# Redesigning a minibinder for a C2H2-type domain-containing protein

The target is a C2H2-type domain-containing protein from Desulfovibrionaceae. Its binding site is largely helical, with a few strand and loop residues, and mixes hydrophobic patches with charged and polar side chains.

Target sequence: MFSTLFQATGFKRALDLFEAGRLDEGRVLLKSLQDEFLAVCDENEALKRQLAEVAEVLDLAEKVRFDGQKYWLDEDGERKGPFCQVCYDRDGLLVHLHRHEKHWECQSCHSLYVASGEADKPAPKKPRMRSAMEKSVPLFLEQEMG

The binder has 67 residues and meets the site with two helices and the loop between them.

Starting design: SDAIREIRRSFRRLIRRIRRPARGGDVSRRRRRQLRLLERYVASEERREIRNQLRIEAFERGARDLQ

Predicted structure:
């Protein structure tokens, strides 16, 4: 349980100090109340940013399709991919797979996938969606539930 | 308050969005488990945000009464 100095009774206490002629003590209390209020506001803004990042992750997740081995991105009527399952599950990154004769390879984590018959270009060189999931998801999401 | 109601509404929308991919075959089993954990995290964040909003509202009332 956290203690705070910004409750409404804090202002009454400051007034009592001023009326008693204890002006410096009243000023210190008001400053503490102001500092606590600003800290709560800062925490709230940080929470809003975290939730906006979760929403961005979900925007992407709604377009992603799993084929049993790897992921594809359905966007604007076009299917892009394939993308590495391991990189997406672990890091939230859509990393293009590199096509070989009979398989796909992730050049980032080196996972291999059986060729599905889906034709696509060789994997691009730059994964770009990494940081949204890592920034917004707390470490305890990896915790298993019994 | 109107702000508290807005917070609750926003979180209901977010929870529904988390639950949607967990129902289908659109994600791996590992990812589905991660989405269930995210749901619990988001629910705990709703409680925190409501508590902080109540603190802000109490502070603002106290500041107005000081005038």
């Amino acid at each position: 349980m956290f203690s705070t100095l910004f409750q409404a009774t804090g202002f009454k206490r400051a007034l009592d100090l001023f009326e008693a002629g204890r002006l410096d003590e009243g000023r210190v209390l008001l400053k503490s109340l102001q500092d606590e209020f600003l800290a709560v506001c800062d925490e709230n803004e940080a929470l809003k940013r975290q939730l906006a990042e979760v929403a961005e992750v979900l925007d992407l997740a709604e377009k992603v399709r799993f084929d049993g081995q790897k992921y594809w991105l359905d966007e604007d009527g076009e299917r892009k991919g394939p993308f590495c399952q391991v990189c997406y599950d672990r890091d939230g990154l859509l990393v293009h797979l590199h096509r070989h004769e009979k398989h796909w390879e992730c050049q980032s984590c080196h996972s291999l996938y059986v060729a599905s018959g889906e034709a696509d270009k060789p994997a691009p060189k730059k994964p770009r969606m990494r940081s949204a999931m890592e920034k917004s998801v707390p470490l305890f999401l990896e915790q298993e539930m019994g | 308050s109107d702000a508290i109601r807005e917070i609750r509404r926003s979180f209901r929308r977010l929870i529904r969005r988390i639950r949607r991919p967990a129902r289908g075959g659109d994600v791996s089993r590992r990812r589905r488990r991660q989405l269930r954990l995210l749901e619990r995290y988001v629910a705990s964040e709703e409680r925190r945000e409501i508590r902080n909003q109540l603190r802000i509202e109490a502070f603002e009332r106290g500041a107005r009464d000081l005038q």

All structures and outcomes here come from computer predictions of the interface, not from measurements. Each mutant is made from the best design so far and compared with it.

## Arginine 30 to aspartate, arginine 31 to leucine, leucine 66 to alanine

What happens when both ends of the second helix change, with arginine 30 to aspartate, arginine 31 to leucine and leucine 66 to alanine? The mutant ranks far worse and is dropped. Originally, Arg30 forms a salt bridge with target Glu142, Arg31 rests against target Tyr88, and Leu66 covers target Phe11 and Leu15. The mutant cannot be placed reliably, and no one mutation can be blamed.

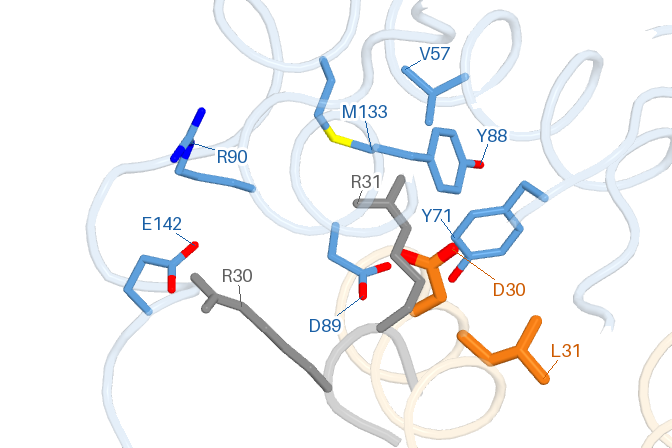
Arginine 30 to aspartate and arginine 31 to leucine, overlaid on the earlier pose, with old side chains gray, new ones orange, and target residues including Tyr88, Asp89 and Glu142 blue. Dashes in these pictures mark polar contacts in a single prediction; the text counts only contacts that most of the models share.

## Glycine 25 to tryptophan

How does glycine 25 to tryptophan fare in the loop? It ranks far worse, so glycine stays. Gly25 has no lasting target contact, and the mutant's placement is uncertain, so contacts offer no explanation. The loop may need glycine's small size or backbone freedom.

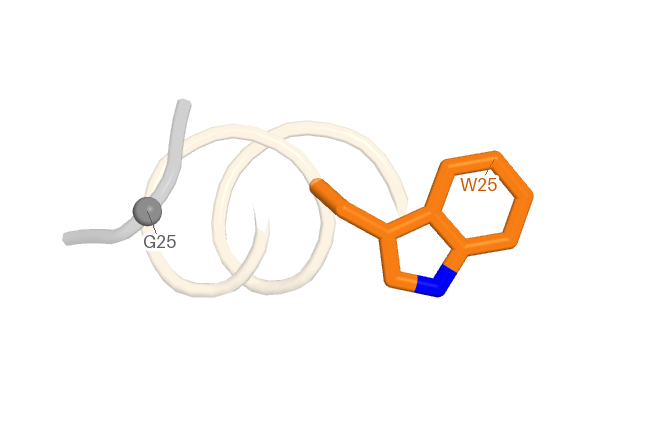
Glycine 25 to tryptophan, overlaid on the earlier pose, with no target residue close enough to draw.

## Arginine 31 to methionine

What does arginine 31 to methionine do alone? This mutant ranks far worse and is discarded. Arg31 lies against target Tyr88, whereas the mutant finds no dependable position. Methionine is also long and flexible, which suggests that arginine's charge or hydrogen bonding matters beside target Tyr88 and Asp89.

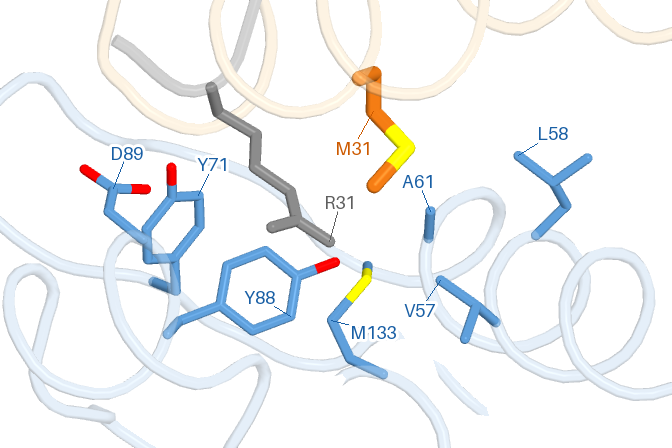
Arginine 31 to methionine, overlaid on the earlier pose near target Tyr88 and Asp89.

## Alanine 63 to serine

Does alanine 63 to serine, late in the second helix, change the ranking? It stays about the same, and alanine is retained. Ala63 only grazes target Phe11. Serine, similarly small, makes fuller contact without an evident benefit.

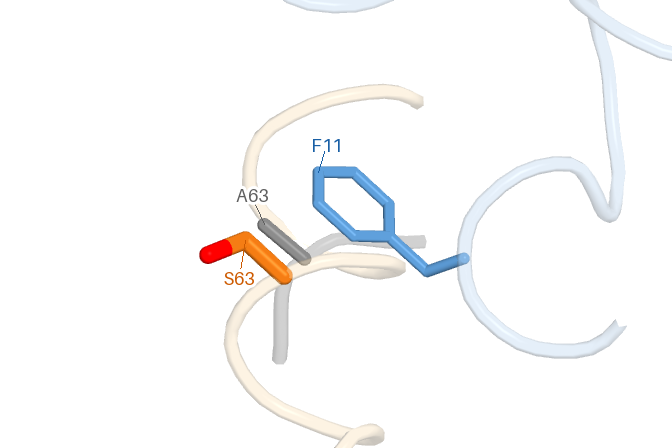
Alanine 63 to serine, beside target Phe11.

## Glutamate 45 to arginine

What comes of glutamate 45 to arginine, a charge reversal midway along the second helix? The mutant ranks better and becomes the best design so far. Glu45 touches target Leu47, while arginine also reaches target Leu51 and hydrogen bonds to target Gln50. Either those contacts or the removal of a negative charge near target Glu144 could explain the gain.

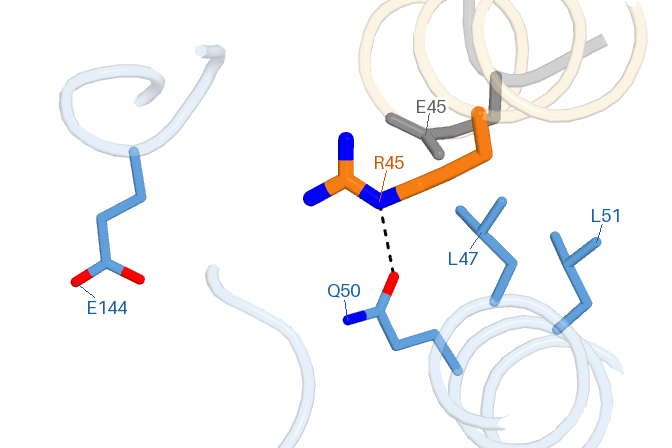
Glutamate 45 to arginine, among target Leu47, Gln50, Leu51 and Glu144.

## Arginine 31 to phenylalanine, glutamine 34 to arginine, leucine 66 to aspartate

How do arginine 31 to phenylalanine, glutamine 34 to arginine and leucine 66 to aspartate work together? They rank far worse, and none is kept. Phe31 still meets target Tyr88, and Arg34 hydrogen bonds to the target backbone at Tyr88, Asp89 and Arg90, where glutamine reaches only Asp89. However, Asp66 loses target Lys12 and puts a charge against target Phe11, and the binder shifts. That mismatch or the loss of Arg31 may outweigh the added hydrogen bonds.

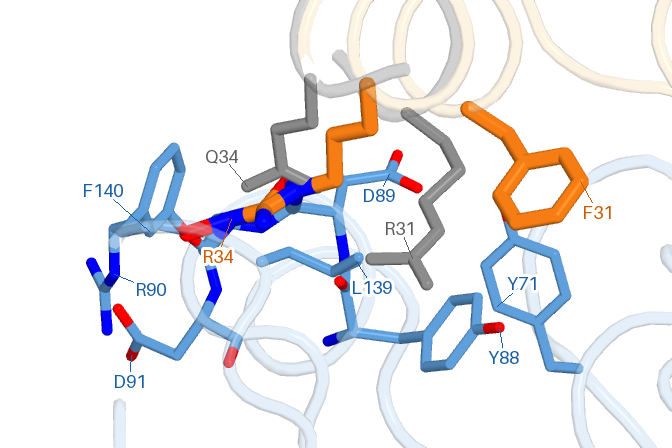
Glutamine 34 to arginine and arginine 31 to phenylalanine, near target Tyr88, Asp89 and Arg90.

## Tyrosine 41 to isoleucine, isoleucine 56 to methionine, phenylalanine 59 to isoleucine

What if the second helix takes tyrosine 41 to isoleucine, isoleucine 56 to methionine and phenylalanine 59 to isoleucine? The result ranks far worse and is set aside. Position 41 trades target Val54, Pro138 and Met145 for Leu141. Position 59 keeps target Phe11 and Phe37 but loses Gln7, Leu33 and Glu36. Although Met56 adds target Phe37 and Cys41 to the Val40 contact, losing the broad aromatic rings may cost more.

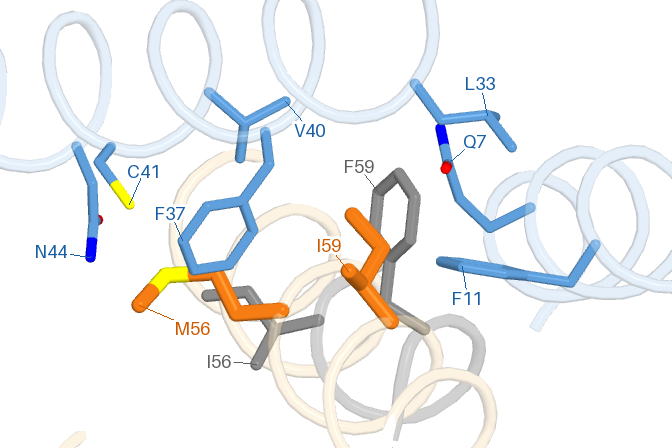
Phenylalanine 59 to isoleucine and isoleucine 56 to methionine, near target Phe11, Phe37 and Val40.

## Proline 21 to leucine

Where does proline 21 to leucine, at the end of the first helix, leave the design? It ranks better, and the mutation is carried forward. Proline makes no consistent target contact, but leucine settles against target Ala61 and Glu62. The added packing probably helps, and leucine may also suit the helical backbone better.

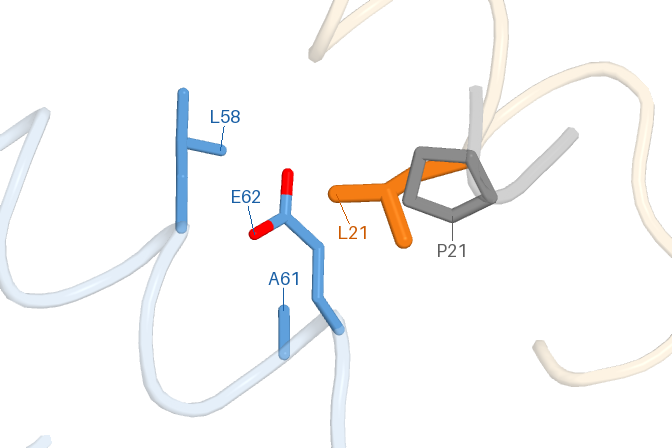
Proline 21 to leucine, beside target Leu58, Ala61 and Glu62.

## Leucine 14 to aspartate, isoleucine 18 to glutamate, serine 28 to methionine

What is the effect of leucine 14 to aspartate, isoleucine 18 to glutamate and serine 28 to methionine? The mutant ranks far worse and goes no further. Beforehand, Leu14 and Ile18 in the first helix touch target Ala55 and Leu58, while Ser28 in the loop hydrogen bonds to target Tyr71 and Asp89. The mutant has no trustworthy placement. Charging a hydrophobic face and removing serine's hydroxyl are both plausible causes.

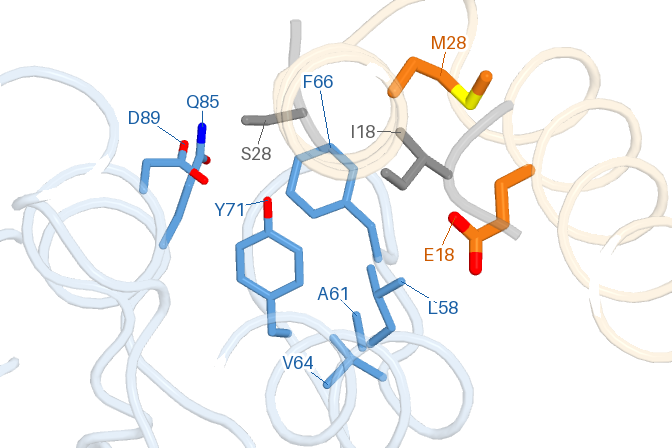
Serine 28 to methionine and isoleucine 18 to glutamate, overlaid on the earlier pose near target Leu58, Tyr71 and Asp89.

## Leucine 14 to alanine, arginine 30 to glutamine, glutamate 49 to alanine

How about leucine 14 to alanine, arginine 30 to glutamine and glutamate 49 to alanine? This combination ranks better, and all three join the best design so far. Ala14 gives up target Ala55 and only brushes Leu51 and Leu58, while Gln30 keeps arginine's contact with target Asp89. Where Glu49 hardly meets the target, the backbone of Ala49 hydrogen bonds to target Asn44. Binder Val42 also gains target Val54. Smaller side chains may let the helices sit closer, though no mutation can be credited alone.

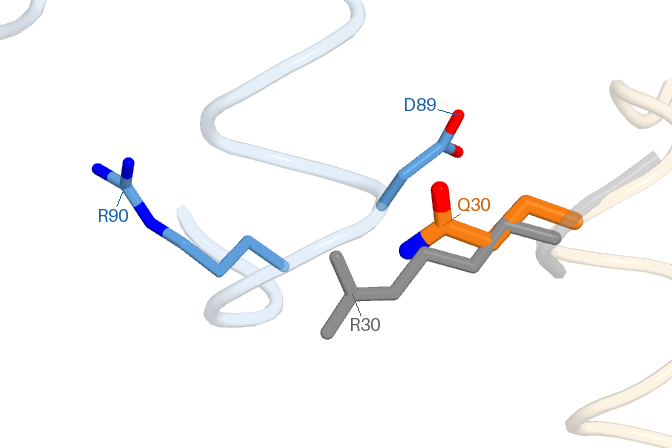
Arginine 30 to glutamine, beside target Asp89 and Arg90.

## Aspartate 26 to asparagine

Does aspartate 26 to asparagine matter in the loop? The ranking is about level, so aspartate remains. Both residues lie against target Arg65 and hydrogen bond to the backbone of target Phe66, suggesting that the negative charge is dispensable.

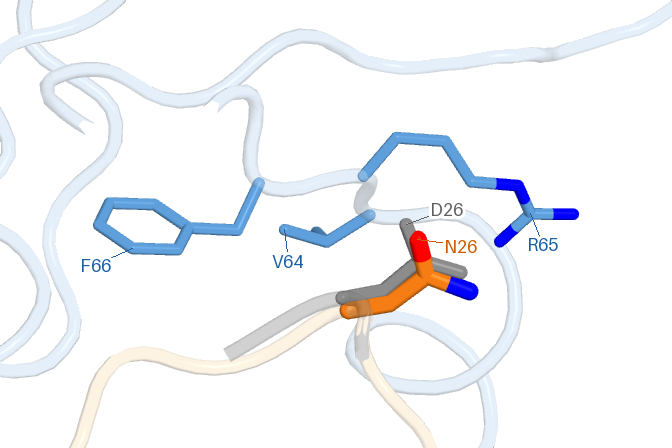
Aspartate 26 to asparagine, beside target Val64, Arg65 and Phe66.

## Asparagine 52 to leucine

What follows from asparagine 52 to leucine in the second helix? The mutant ranks about the same and is not adopted. Asparagine touches target Val40 and hydrogen bonds to target Glu43 and Asn44. Leucine packs against all three, while binder Gln53 picks up a hydrogen bond to target Asn44, perhaps compensating.

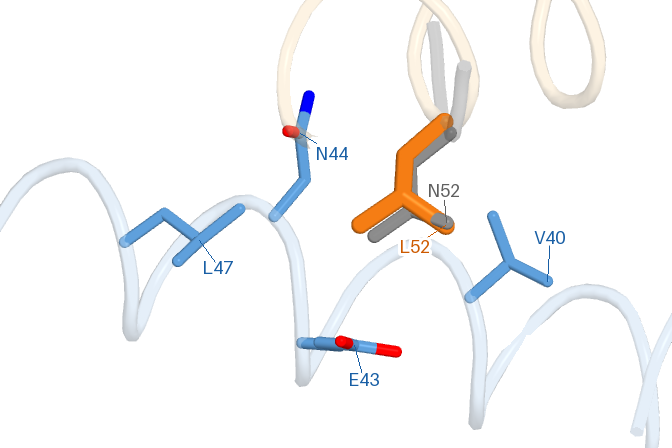
Asparagine 52 to leucine, near target Val40, Glu43 and Asn44.

## Alanine 49 to valine

How does the design respond to alanine 49 to valine? Its rank is essentially unchanged, and alanine stays. Valine preserves the backbone hydrogen bond to target Asn44 and adds packing against target Asn44 and Leu47. There seems to be room here, but little reward for filling it.

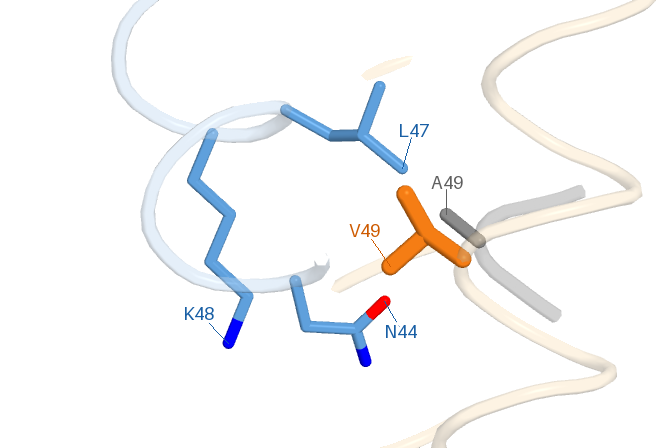
Alanine 49 to valine, beside target Asn44, Leu47 and Lys48.

## Glutamine 34 to tyrosine

What does an aromatic ring bring in glutamine 34 to tyrosine? The two designs rank about equally, so glutamine is kept. It hydrogen bonds to the backbone of target Asp89 and touches target Leu139, whereas tyrosine leans on target Asp91, Gly92 and Val137. One set of contacts apparently substitutes for the other.

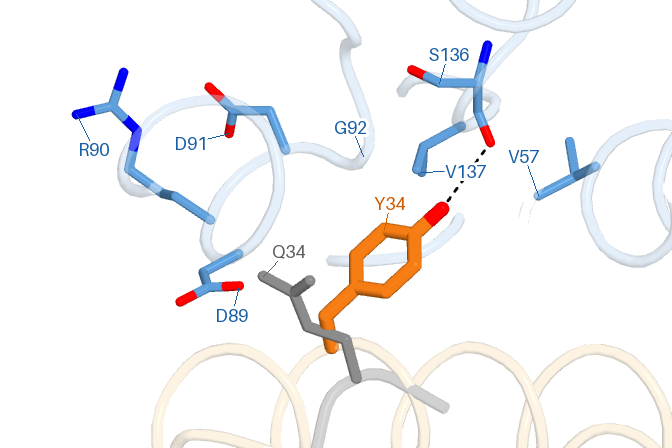
Glutamine 34 to tyrosine, near target Asp89, Asp91, Gly92 and Val137.

## Glutamine 30 to histidine

Where does glutamine 30 to histidine rank? It comes out about even and is left behind. Both polar side chains rest against target Asp89, which suggests that this contact does not specifically need glutamine.

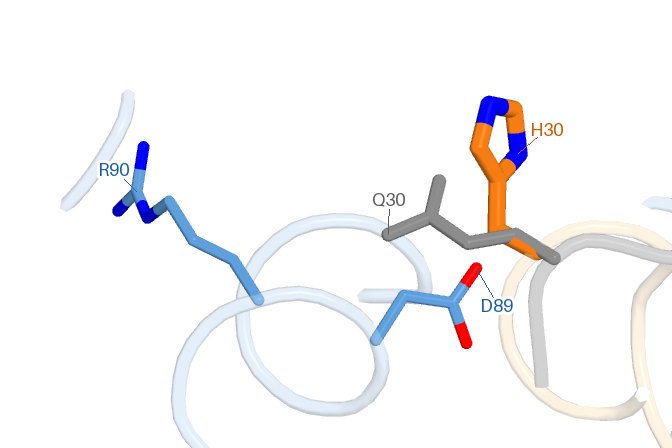
Glutamine 30 to histidine, beside target Asp89 and Arg90.

## Asparagine 52 to glutamine

Does a longer amide, from asparagine 52 to glutamine, make a difference? The mutant ranks much the same, and asparagine remains. Glutamine keeps target Val40 and the hydrogen bond to Glu43, while binder Gln53 takes over bonding to target Asn44. As with leucine, a neighbor may cover the loss.

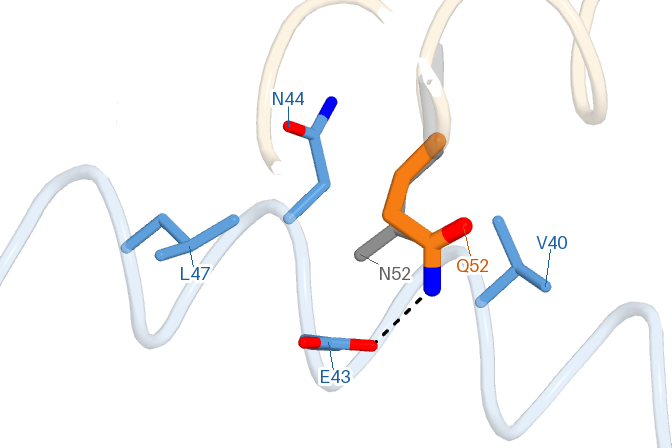
Asparagine 52 to glutamine, near target Val40, Glu43 and Asn44.

## Isoleucine 7 to aspartate, phenylalanine 59 to leucine, glycine 62 to leucine

What happens with isoleucine 7 to aspartate, phenylalanine 59 to leucine and glycine 62 to leucine? Together they rank far worse and are rejected. Position 7, in the first helix, has little target contact either way. The binder adopts a different pose, in which Leu59 keeps target Phe11 but exchanges Gln7, Leu33, Gln34 and Phe37 for Ala14, Leu15, Phe18 and Leu30. Leu62 meets target Phe18, where glycine only skims Phe11. Losing the ring, adding bulk nearby, or both may displace the helix.

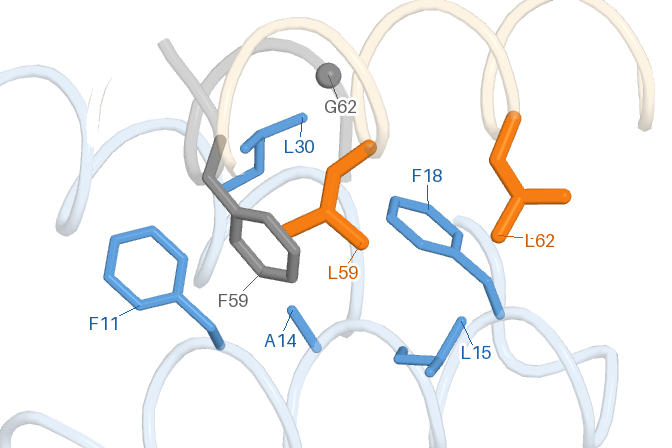
Phenylalanine 59 to leucine and glycine 62 to leucine, with the old binder overlaid on the new pose near target Phe11, Leu15 and Phe18.

## Arginine 45 to alanine

How does arginine 45 to alanine compare? It ranks about the same, and arginine stays. Arg45 lies against target Leu47, which alanine scarcely reaches. The earlier gain at this position may therefore owe more to removing glutamate than to arginine's own contacts.

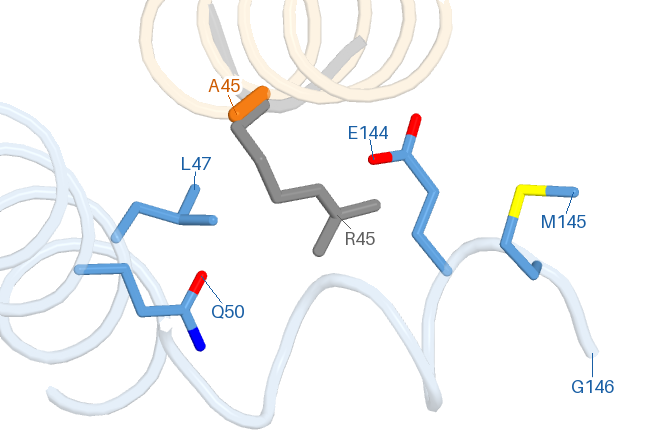
Arginine 45 to alanine, near target Leu47, Gln50 and Glu144.

## What this target wants from a binder

The best design overall ranks far better than the start, and its interface is predicted with confidence. It carries leucine 14 to alanine, proline 21 to leucine, arginine 30 to glutamine, glutamate 45 to arginine and glutamate 49 to alanine.

Final design: SDAIREIRRSFRRAIRRIRRLARGGDVSRQRRRQLRLLERYVASRERRAIRNQLRIEAFERGARDLQ

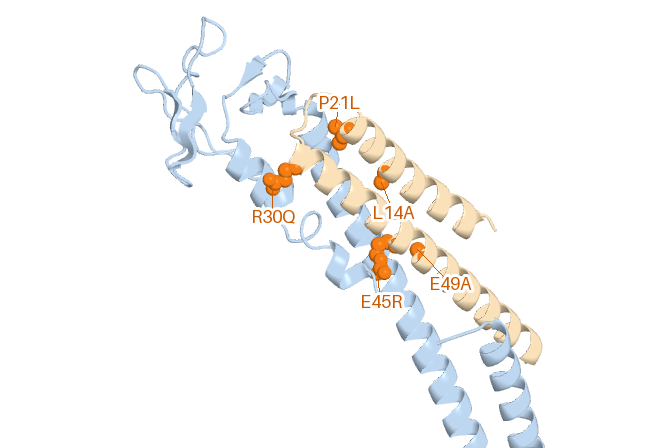
The whole final complex, with the target pale blue, the binder pale orange and side chains that differ from the start as orange spheres.

The predictions favor a hydrophobic face on each binder helix. In the first, Phe11, Ile18 and Leu21 meet target Leu51, Leu58 and Ala61. In the second, Tyr41 covers target Leu141 and Met145, while Ile56, Phe59 and Leu66 cover the patch around target Phe11 and Phe37. Aromatic rings seem preferred at 41 and 59, although that evidence comes from combined mutations.

Around the binder's loop, the predictions favor glycine at 25 and arginine at 31, facing target Tyr88 and Asp89, with Ser28 supplying hydrogen bonds nearby. Binder positions 26, 30, 34, 45, 49, 52 and 63 tolerate some variety. The changes to avoid are a bulky residue at 25, a hydrophobic replacement at 31, glutamate at 45 and, less certainly, acidic side chains at 14, 18 or 66.